# A nanobody against a YmaF family protein

The target is a YmaF family protein from Bacillota, and the sequence used here may be a single domain of it.

Target sequence: MDNPNQNLSNNAKQTHVHEIQGSVEIAEQNDPHSHRFATISGEAIPYGMDHYHEVSFKTDFFREHYHEFQGHTTTAIPIGNSHLHYLESVTTANAGHKHGFRFATLIDDPTSGQH

Starting nanobody sequence: EVQLLESGGGEVQPGGSLRLSCAASGFTAITLGMSWYRQAPGKQREWVSNILYDGITEYAESVKGRFTISRDNAKNTLYLQMSSLRAEDTAVYYCATLVLYVSGGSLTFTQYWGQGTLVTVKP

Backbone model:
Amino acid sequence: MDNPNQNLSNNAKQTHVHEIQGSVEIAEQNDPHSHRFATISGEAIPYGMDHYHEVSFKTDFFREHYHEFQGHTTTAIPIGNSHLHYLESVTTANAGHKHGFRFATLIDDPTSGQH
Amino acid sequence: EVQLLESGGGEVQPGGSLRLSCAASGFTAITLGMSWYRQAPGKQREWVSNILYDGITEYAESVKGRFTISRDNAKNTLYLQMSSLRAEDTAVYYCATLVLYVSGGSLTFTQYWGQGTLVTVKP
């Protein structure tokens, strides 16, 4: 069995992560509802001269269920001297339905409020 | 202000093809992604496909292998090539885009929708 930590050690360098939060789109015609999510992305994954981040979350538990998602963001979208990422996708199915969602990450500036 | 105008809808026989277009104008900001949605009579609007900032595409399972989303950045036009159409594809198809505005360190996300174009697949 491959050792994921060994693969991370070959590229083991702290890069950066982004905060992620949002609400899924309303779903279920006969029982309209939404769910919320908040998480931190994975570290940057190189893609050519750019990068992206893995995303994994569970939504809040509401209406006796939750949904999950696993995937990755777009490559970086420049914003001033920093950047953010975007994703638009759908959750896993649960309780017979899925929810669409979209988010932009927070910018990569965890200490900007110190000015 | 961004304006979206869909075209290309119409009537088609089962198994036929149509190509939808969405012309975008008024851009003064970053386009995060462009999408197609559809709404059949009596149903909630559902996501069909998107193409993101970096060109990555995704499709709803019900349309994979039959629909292809693409974008011409020089013309600011989004396309949806539909083939192998079925009766359940009958719906009003909407183009949508999410735009990011940056002002003074603040980020504003605004979604724009087109008016829709009707696709009817005859029984």
């Amino acid at each position: 069995m491959d050792n994921p930590n060994q693969n991370l050690s070959n590229n083991a360098k702290q890069t950066h992560v982004h905060e992620i939060q949002g609400s899924v789109e309303i779903a279920e015609q006969n029982d309209p509802h939404s769910h919320r999510f908040a998480t931190i992305s994975g570290e940057a994954i190189p893609y050519g001269m750019d990068h992206y981040h893995e995303v994994s979350f569970k939504t809040d538990f509401f209406r006796e269920h939750y949904h999950e998602f696993q995937g990755h963001t777009t490559t970086a979208i420049p914003i001033g001297n920093s950047h953010l990422h975007y994703l638009e996708s759908v959750t896993t199915a649960n309780a017979g339905h899925k929810h669409g969602f979209r988010f932009a990450t927070l910018i990569d500036d965890p200490t900007s409020g110190q000015h | 202000e961004v304006q979206l105008l869909e075209s290309g809808g119409g009537e088609v026989q089962p198994g036929g093809s149509l190509r939808l277009s969405c012309a975008a104008s008024g851009f003064t900001a970053i386009t995060l992604g462009m999408s197609w949605y559809r709404q059949a009579p009596g149903k909630q609007r559902e996501w069909v496909s998107n193409i993101l900032y970096d060109g990555i595409t995704e499709y709803a399972e019900s349309v994979k292998g039959r629909f292809t989303i693409s974008r011409d950045n020089a013309k600011n036009t989004l396309y949806l090539q539909m083939s192998s159409l079925r009766a359940e594809d009958t719906a009003v198809y909407y183009c949508a885009t999410l735009v990011l505005y940056v002002s003074g360190g603040s980020l504003t996300f605004t979604q724009y929708w087109g008016q829709g174009t009707l696709v009817t697949v005859k029984p």

The site lies mostly on strands, where the target presents hydrophobic Ile77, Ile79, Leu84 and Ala104, aromatic Tyr86, and charged Glu88 and Arg102. An adjoining loop carries Thr74 and Thr75. Numbering is sequential along each chain and follows no antibody scheme.

All structures and binding effects described here are computed, not measured. Each round is compared with the reference, the best design so far, which is initially the starting nanobody.

## Round 1: tyrosine 53 to valine, aspartate 54 to tyrosine

Following these two CDR2 substitutions, the nanobody is predicted to bind more weakly. In the reference, Tyr53 rests against target Ile77, while Asp54 meets target Thr74 and hydrogen bonds to the backbone of Thr75. The variant cannot be placed reliably, and this round alone cannot apportion the loss. Neither substitution is kept.

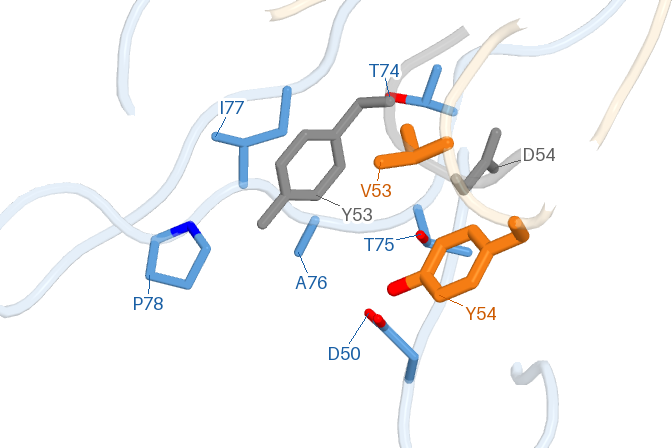
Tyrosine 53 to valine and aspartate 54 to tyrosine, overlaid on the reference pose near target Thr74, Thr75 and Ile77, with old side chains gray, new ones orange and target residues blue. Each close-up shows one of several predicted models, with close polar atoms joined by dashes; the text counts only contacts that most of the models share.

## Round 2: threonine 28 to glycine, leucine 52 to phenylalanine

This variant's modelled grip is looser than before. Thr28 in CDR1 has no stable partner, whereas Leu52 in CDR2 lies against target Thr74 and Tyr86. A phenyl ring may crowd that spot, or glycine may loosen CDR1, but no dependable structure emerges to settle the matter. The reference stands.

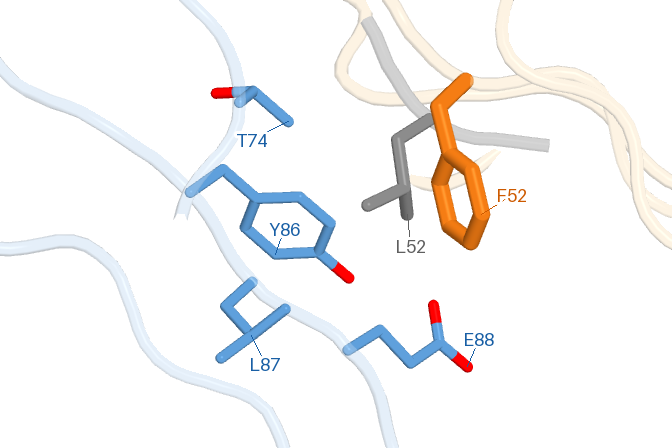
Leucine 52 to phenylalanine, beside target Thr74 and Tyr86.

## Round 3: glycine 33 to serine

This CDR1 substitution enhances predicted affinity. Gly33 makes no lasting contact, while serine hydrogen bonds to target Glu88. A small hydroxyl donor suits a carboxylate and demands little room, which plausibly explains the gain. Ser33 is carried forward.

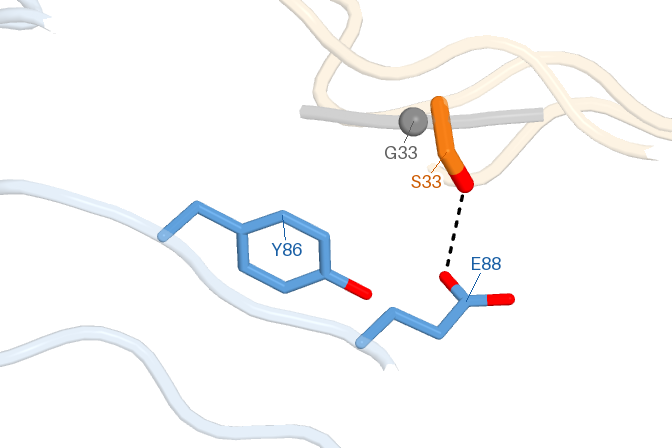
Glycine 33 to serine, with target Tyr86 and Glu88.

## Round 4: asparagine 50 to valine, isoleucine 56 to valine

With both CDR2 substitutions, the nanobody is expected to bind more strongly. In the current reference Asn50 hydrogen bonds to target Glu88, which Val50 only grazes. Ile56 brushes target His72, and Val56 has no persistent contact. These diminished contacts do not explain the gain, and neither valine can be credited alone. Both enter the reference.

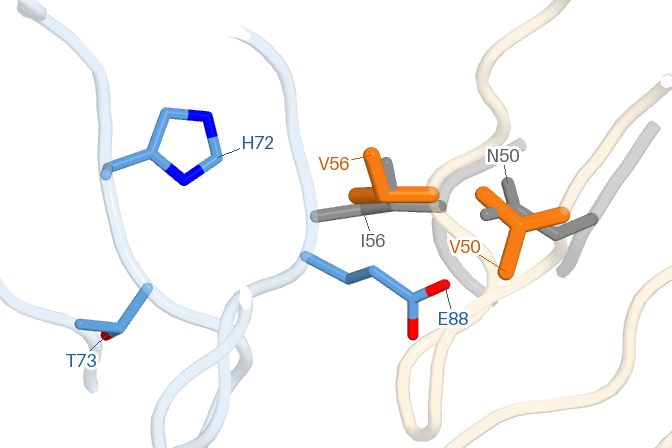
Asparagine 50 to valine and isoleucine 56 to valine, with target His72 and Glu88.

## Round 5: aspartate 54 to serine

The serine variant's computed grip is far looser. Asp54 fits against target Thr74 and Thr75 and hydrogen bonds to the latter's backbone. The variant's placement is uncertain, but a shorter, neutral side chain may be unable to sustain that bond. Asp54 stays.

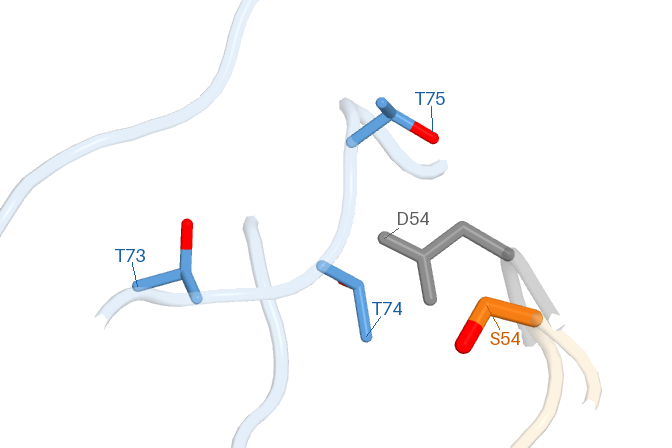
Aspartate 54 to serine, beside target Thr73, Thr74 and Thr75.

## Round 6: glutamine 111 to glutamate

This CDR3 substitution is roughly neutral with respect to predicted affinity. The hydrogen bond from Gln111 to target Arg102 becomes a salt bridge. The cost of stripping water from a charged group may offset the added attraction. The reference keeps glutamine.

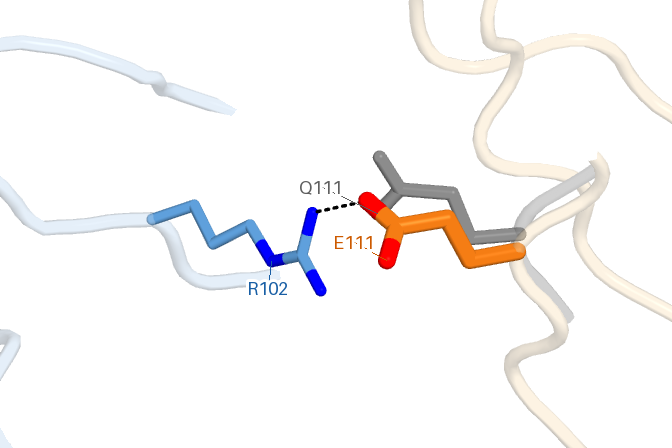
Glutamine 111 to glutamate, with target Arg102.

## Round 7: serine 33 to phenylalanine

Following this substitution, predicted binding is much weaker. Phenylalanine cannot supply serine's hydrogen bond to target Glu88, and its ring may not fit the available space, although the complex is too uncertain to show this. Ser33 is retained.

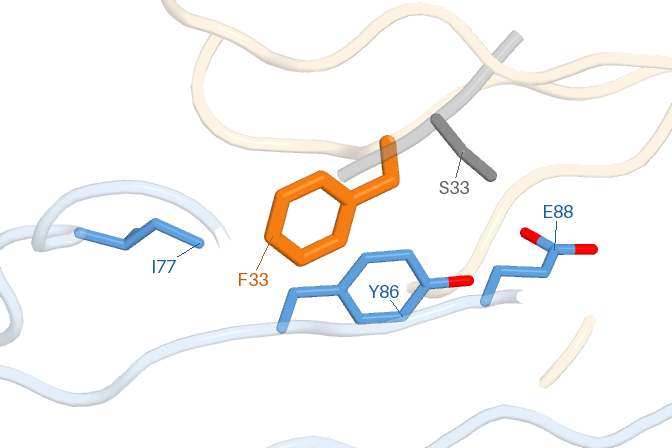
Serine 33 to phenylalanine, with target Ile77, Tyr86 and Glu88.

## Round 8: leucine 52 to histidine, glutamate 58 to tyrosine

This CDR2 variant's modelled grip is far looser than before. His52 keeps leucine's contacts with target Thr74 and Tyr86, adds Leu87 and Glu88, and hydrogen bonds to the Glu88 backbone. Tyr58 leans on target Leu87, whereas Glu58 only skims target Ser89. Binder Ser35 gains a hydrogen bond to target Glu88 and binder Val50 settles against it, while binder Leu98 loses target Arg102.

A busier interface is therefore not necessarily a better one. Burying polar histidine in place of leucine may be costly, but the two effects cannot be separated. Both substitutions are dropped.

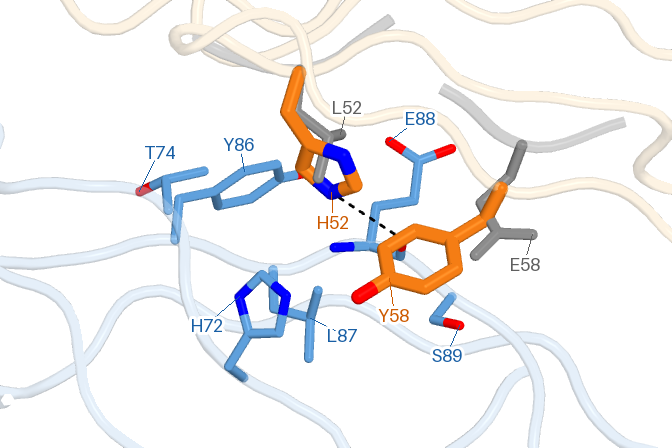
Leucine 52 to histidine and glutamate 58 to tyrosine, with target Thr74, Tyr86, Leu87, Glu88 and Ser89.

## Round 9: leucine 98 to isoleucine

This CDR3 substitution leaves computed affinity about unchanged. Leu98 touches target Tyr86 and Arg102. Isoleucine, which branches nearer the backbone, keeps only Arg102, and binder Gln111 loses its hydrogen bond to that arginine. The contacts do not explain why these losses cost so little. Leu98 remains in the reference.

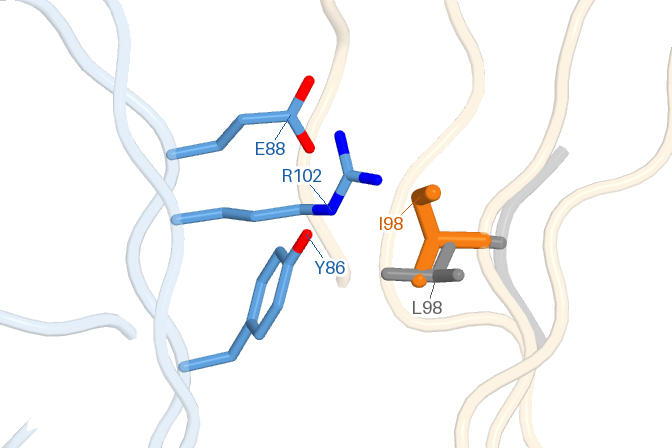
Leucine 98 to isoleucine, with target Tyr86, Glu88 and Arg102.

## Round 10: tyrosine 53 to leucine

With leucine here, the nanobody is predicted to bind far more weakly. Tyr53 lies against target Ile77, and no trustworthy arrangement is found for its replacement. A broad, flat ring probably covers the isoleucine in a way that a branched chain cannot. Tyr53 stays.

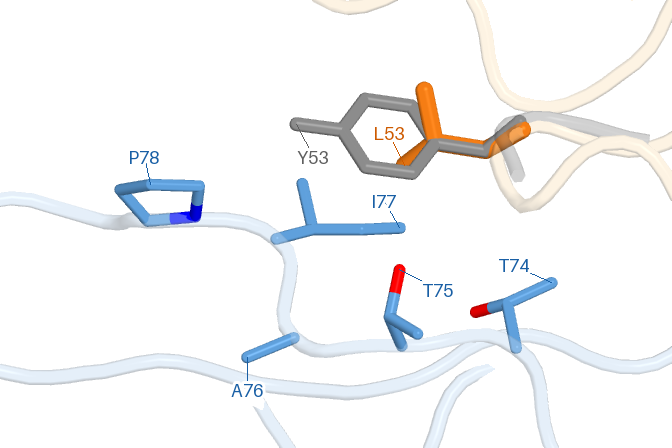
Tyrosine 53 to leucine, overlaid on the reference pose beside target Thr74 through Pro78.

## Round 11: tyrosine 53 to valine

The valine variant's expected grip is looser than the reference's. Val53 preserves the contact with target Ile77 and adds Thr74, yet apparently does not make up for the ring. It costs less than the larger leucine, so size alone does not order the results. It could also account for the loss in round 1. The reference is unchanged.

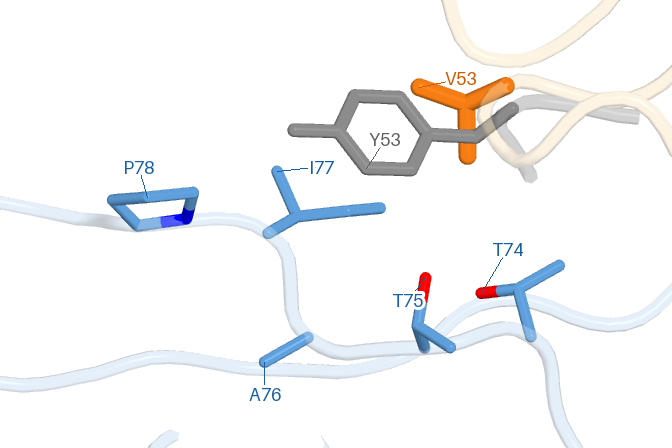
Tyrosine 53 to valine, with target Thr74 and Ile77.

## Round 12: leucine 32 to tyrosine

This CDR1 substitution sharply reduces predicted affinity. Leu32 sits against target Tyr86, while the variant has no well-defined position on the target. A longer, rigid side chain with a polar tip may be hard to accommodate here. Leu32 is kept.

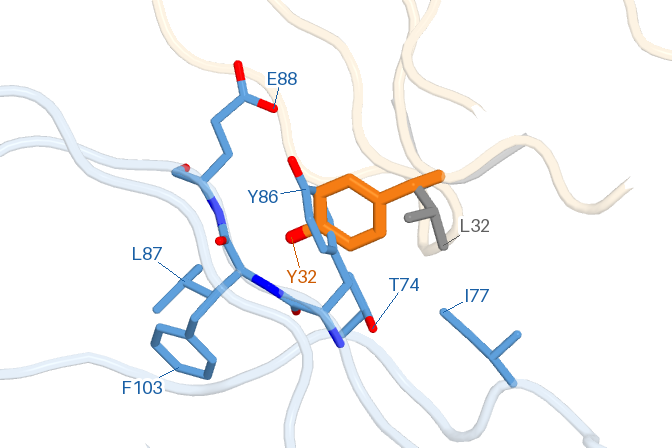
Leucine 32 to tyrosine, overlaid on the reference pose near target Ile77, Tyr86 and Glu88.

## Round 13: leucine 52 to arginine, leucine 107 to phenylalanine

Following these substitutions, modelled binding is much weaker. Leu52 contacts target Thr74 and Tyr86, whereas Leu107 in CDR3 makes only glancing contact with target Ile79 and Leu84. A long, charged side chain at position 52 is a plausible cause, but the variant's geometry is unresolved and Phe107 may contribute. Neither is adopted.

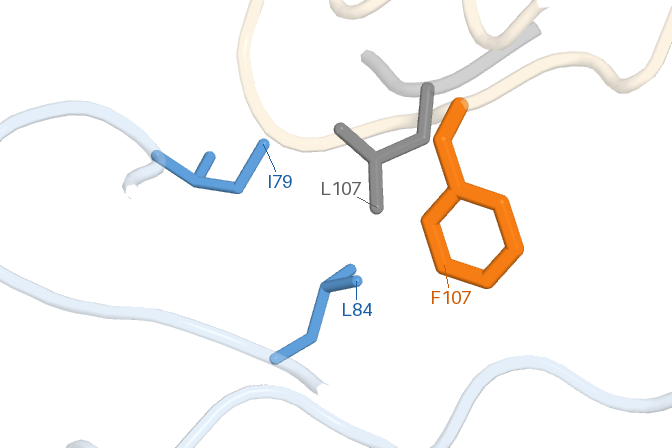
Leucine 107 to phenylalanine, overlaid on the reference pose beside target Ile79 and Leu84.

## Round 14: aspartate 54 to glutamate

The glutamate variant's predicted grip is far looser, and its contacts cannot be assigned. The charge is preserved, but an extra methylene may carry the carboxylate past the point where Asp54 bonds to the backbone of target Thr75. Together with the serine result, this suggests that reach matters as well as chemistry. Asp54 remains.

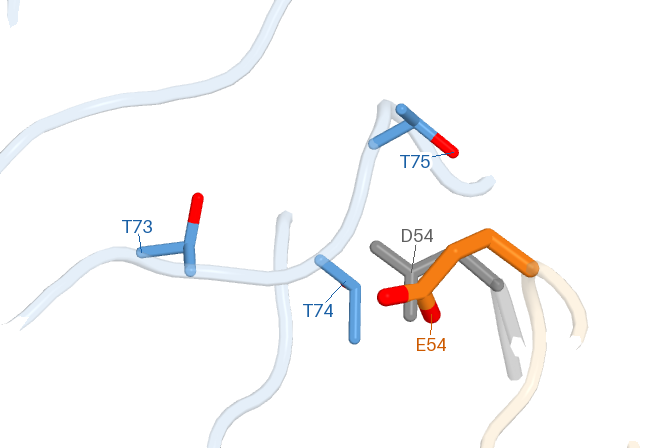
Aspartate 54 to glutamate, beside target Thr73, Thr74 and Thr75.

## Round 15: serine 33 to alanine

This substitution greatly reduces computed affinity and yields no reliable complex. Alanine is small but lacks the hydroxyl that bonds to target Glu88. Crowding is an unlikely explanation, so the hydroxyl itself appears to matter. Ser33 stays.

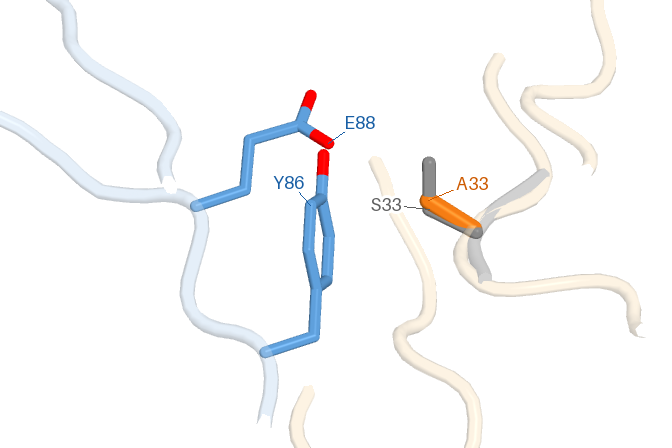
Serine 33 to alanine, overlaid on the reference pose with target Tyr86 and Glu88.

## Round 16: leucine 98 to phenylalanine

Following this substitution, the nanobody is predicted to bind more strongly. Phe98 has the same target partners as leucine, Tyr86 and Arg102. An aromatic ring can pair favorably with both a tyrosine ring and a guanidinium group, so the gain may lie in the quality of those contacts. Phe98 joins the reference.

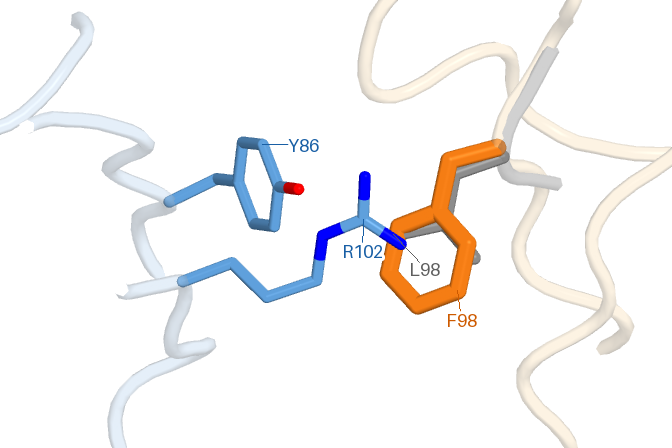
Leucine 98 to phenylalanine, with target Tyr86 and Arg102.

## Round 17: serine 33 to arginine

The arginine variant's modelled grip is far looser than before. Arginine could in principle replace serine's hydrogen bond to target Glu88 with a salt bridge, but no convincing bound arrangement appears. Like phenylalanine, it is probably too large for this position. Ser33 is retained.

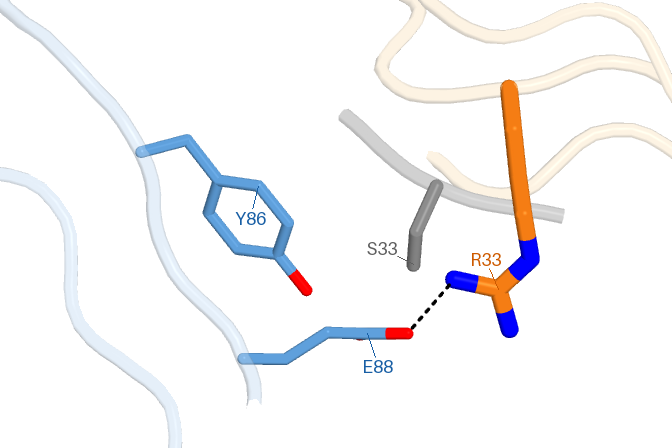
Serine 33 to arginine, with target Tyr86 and Glu88.

## The resulting design

The best design is the round 16 variant, predicted to bind far better than the start, with a confidently modelled interface. It combines glycine 33 to serine, asparagine 50 to valine, isoleucine 56 to valine and leucine 98 to phenylalanine.

Final sequence: EVQLLESGGGEVQPGGSLRLSCAASGFTAITLSMSWYRQAPGKQREWVSVILYDGVTEYAESVKGRFTISRDNAKNTLYLQMSSLRAEDTAVYYCATFVLYVSGGSLTFTQYWGQGTLVTVKP

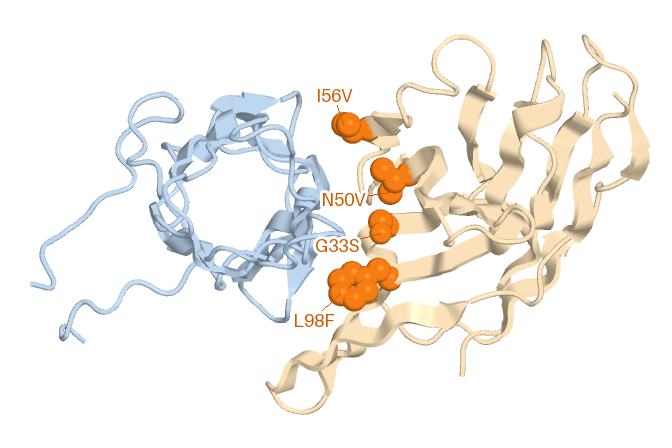
The whole final complex, with the target pale blue, the binder pale orange and side chains that differ from the start as orange spheres.

## What this target wants from a binder

The predictions favor two short polar side chains on the binder: serine at 33 for target Glu88, and aspartate at 54 for the backbone of target Thr75. Around them they favor leucines at 32 and 52 against target Tyr86, tyrosine at 53 on target Ile77, and phenylalanine at 98 against target Tyr86 and Arg102. Valines at 50 and 56 are favored as a pair, and either glutamine or glutamate serves at 111. Binder Ile30, Val102 and Phe109 meet target Ile77, Ile79 and Ala104 respectively, though no alternatives are tested there.

The predictions disfavor adding bulk or removing the hydroxyl at 33, shortening or lengthening the side chain at 54, and trading the ring at 53 for an aliphatic group. Tyrosine at 32 also fares poorly, as does every replacement tried at 52, although each of those comes with a second substitution. Close fit appears to count for more on this surface than added charge or additional contacts.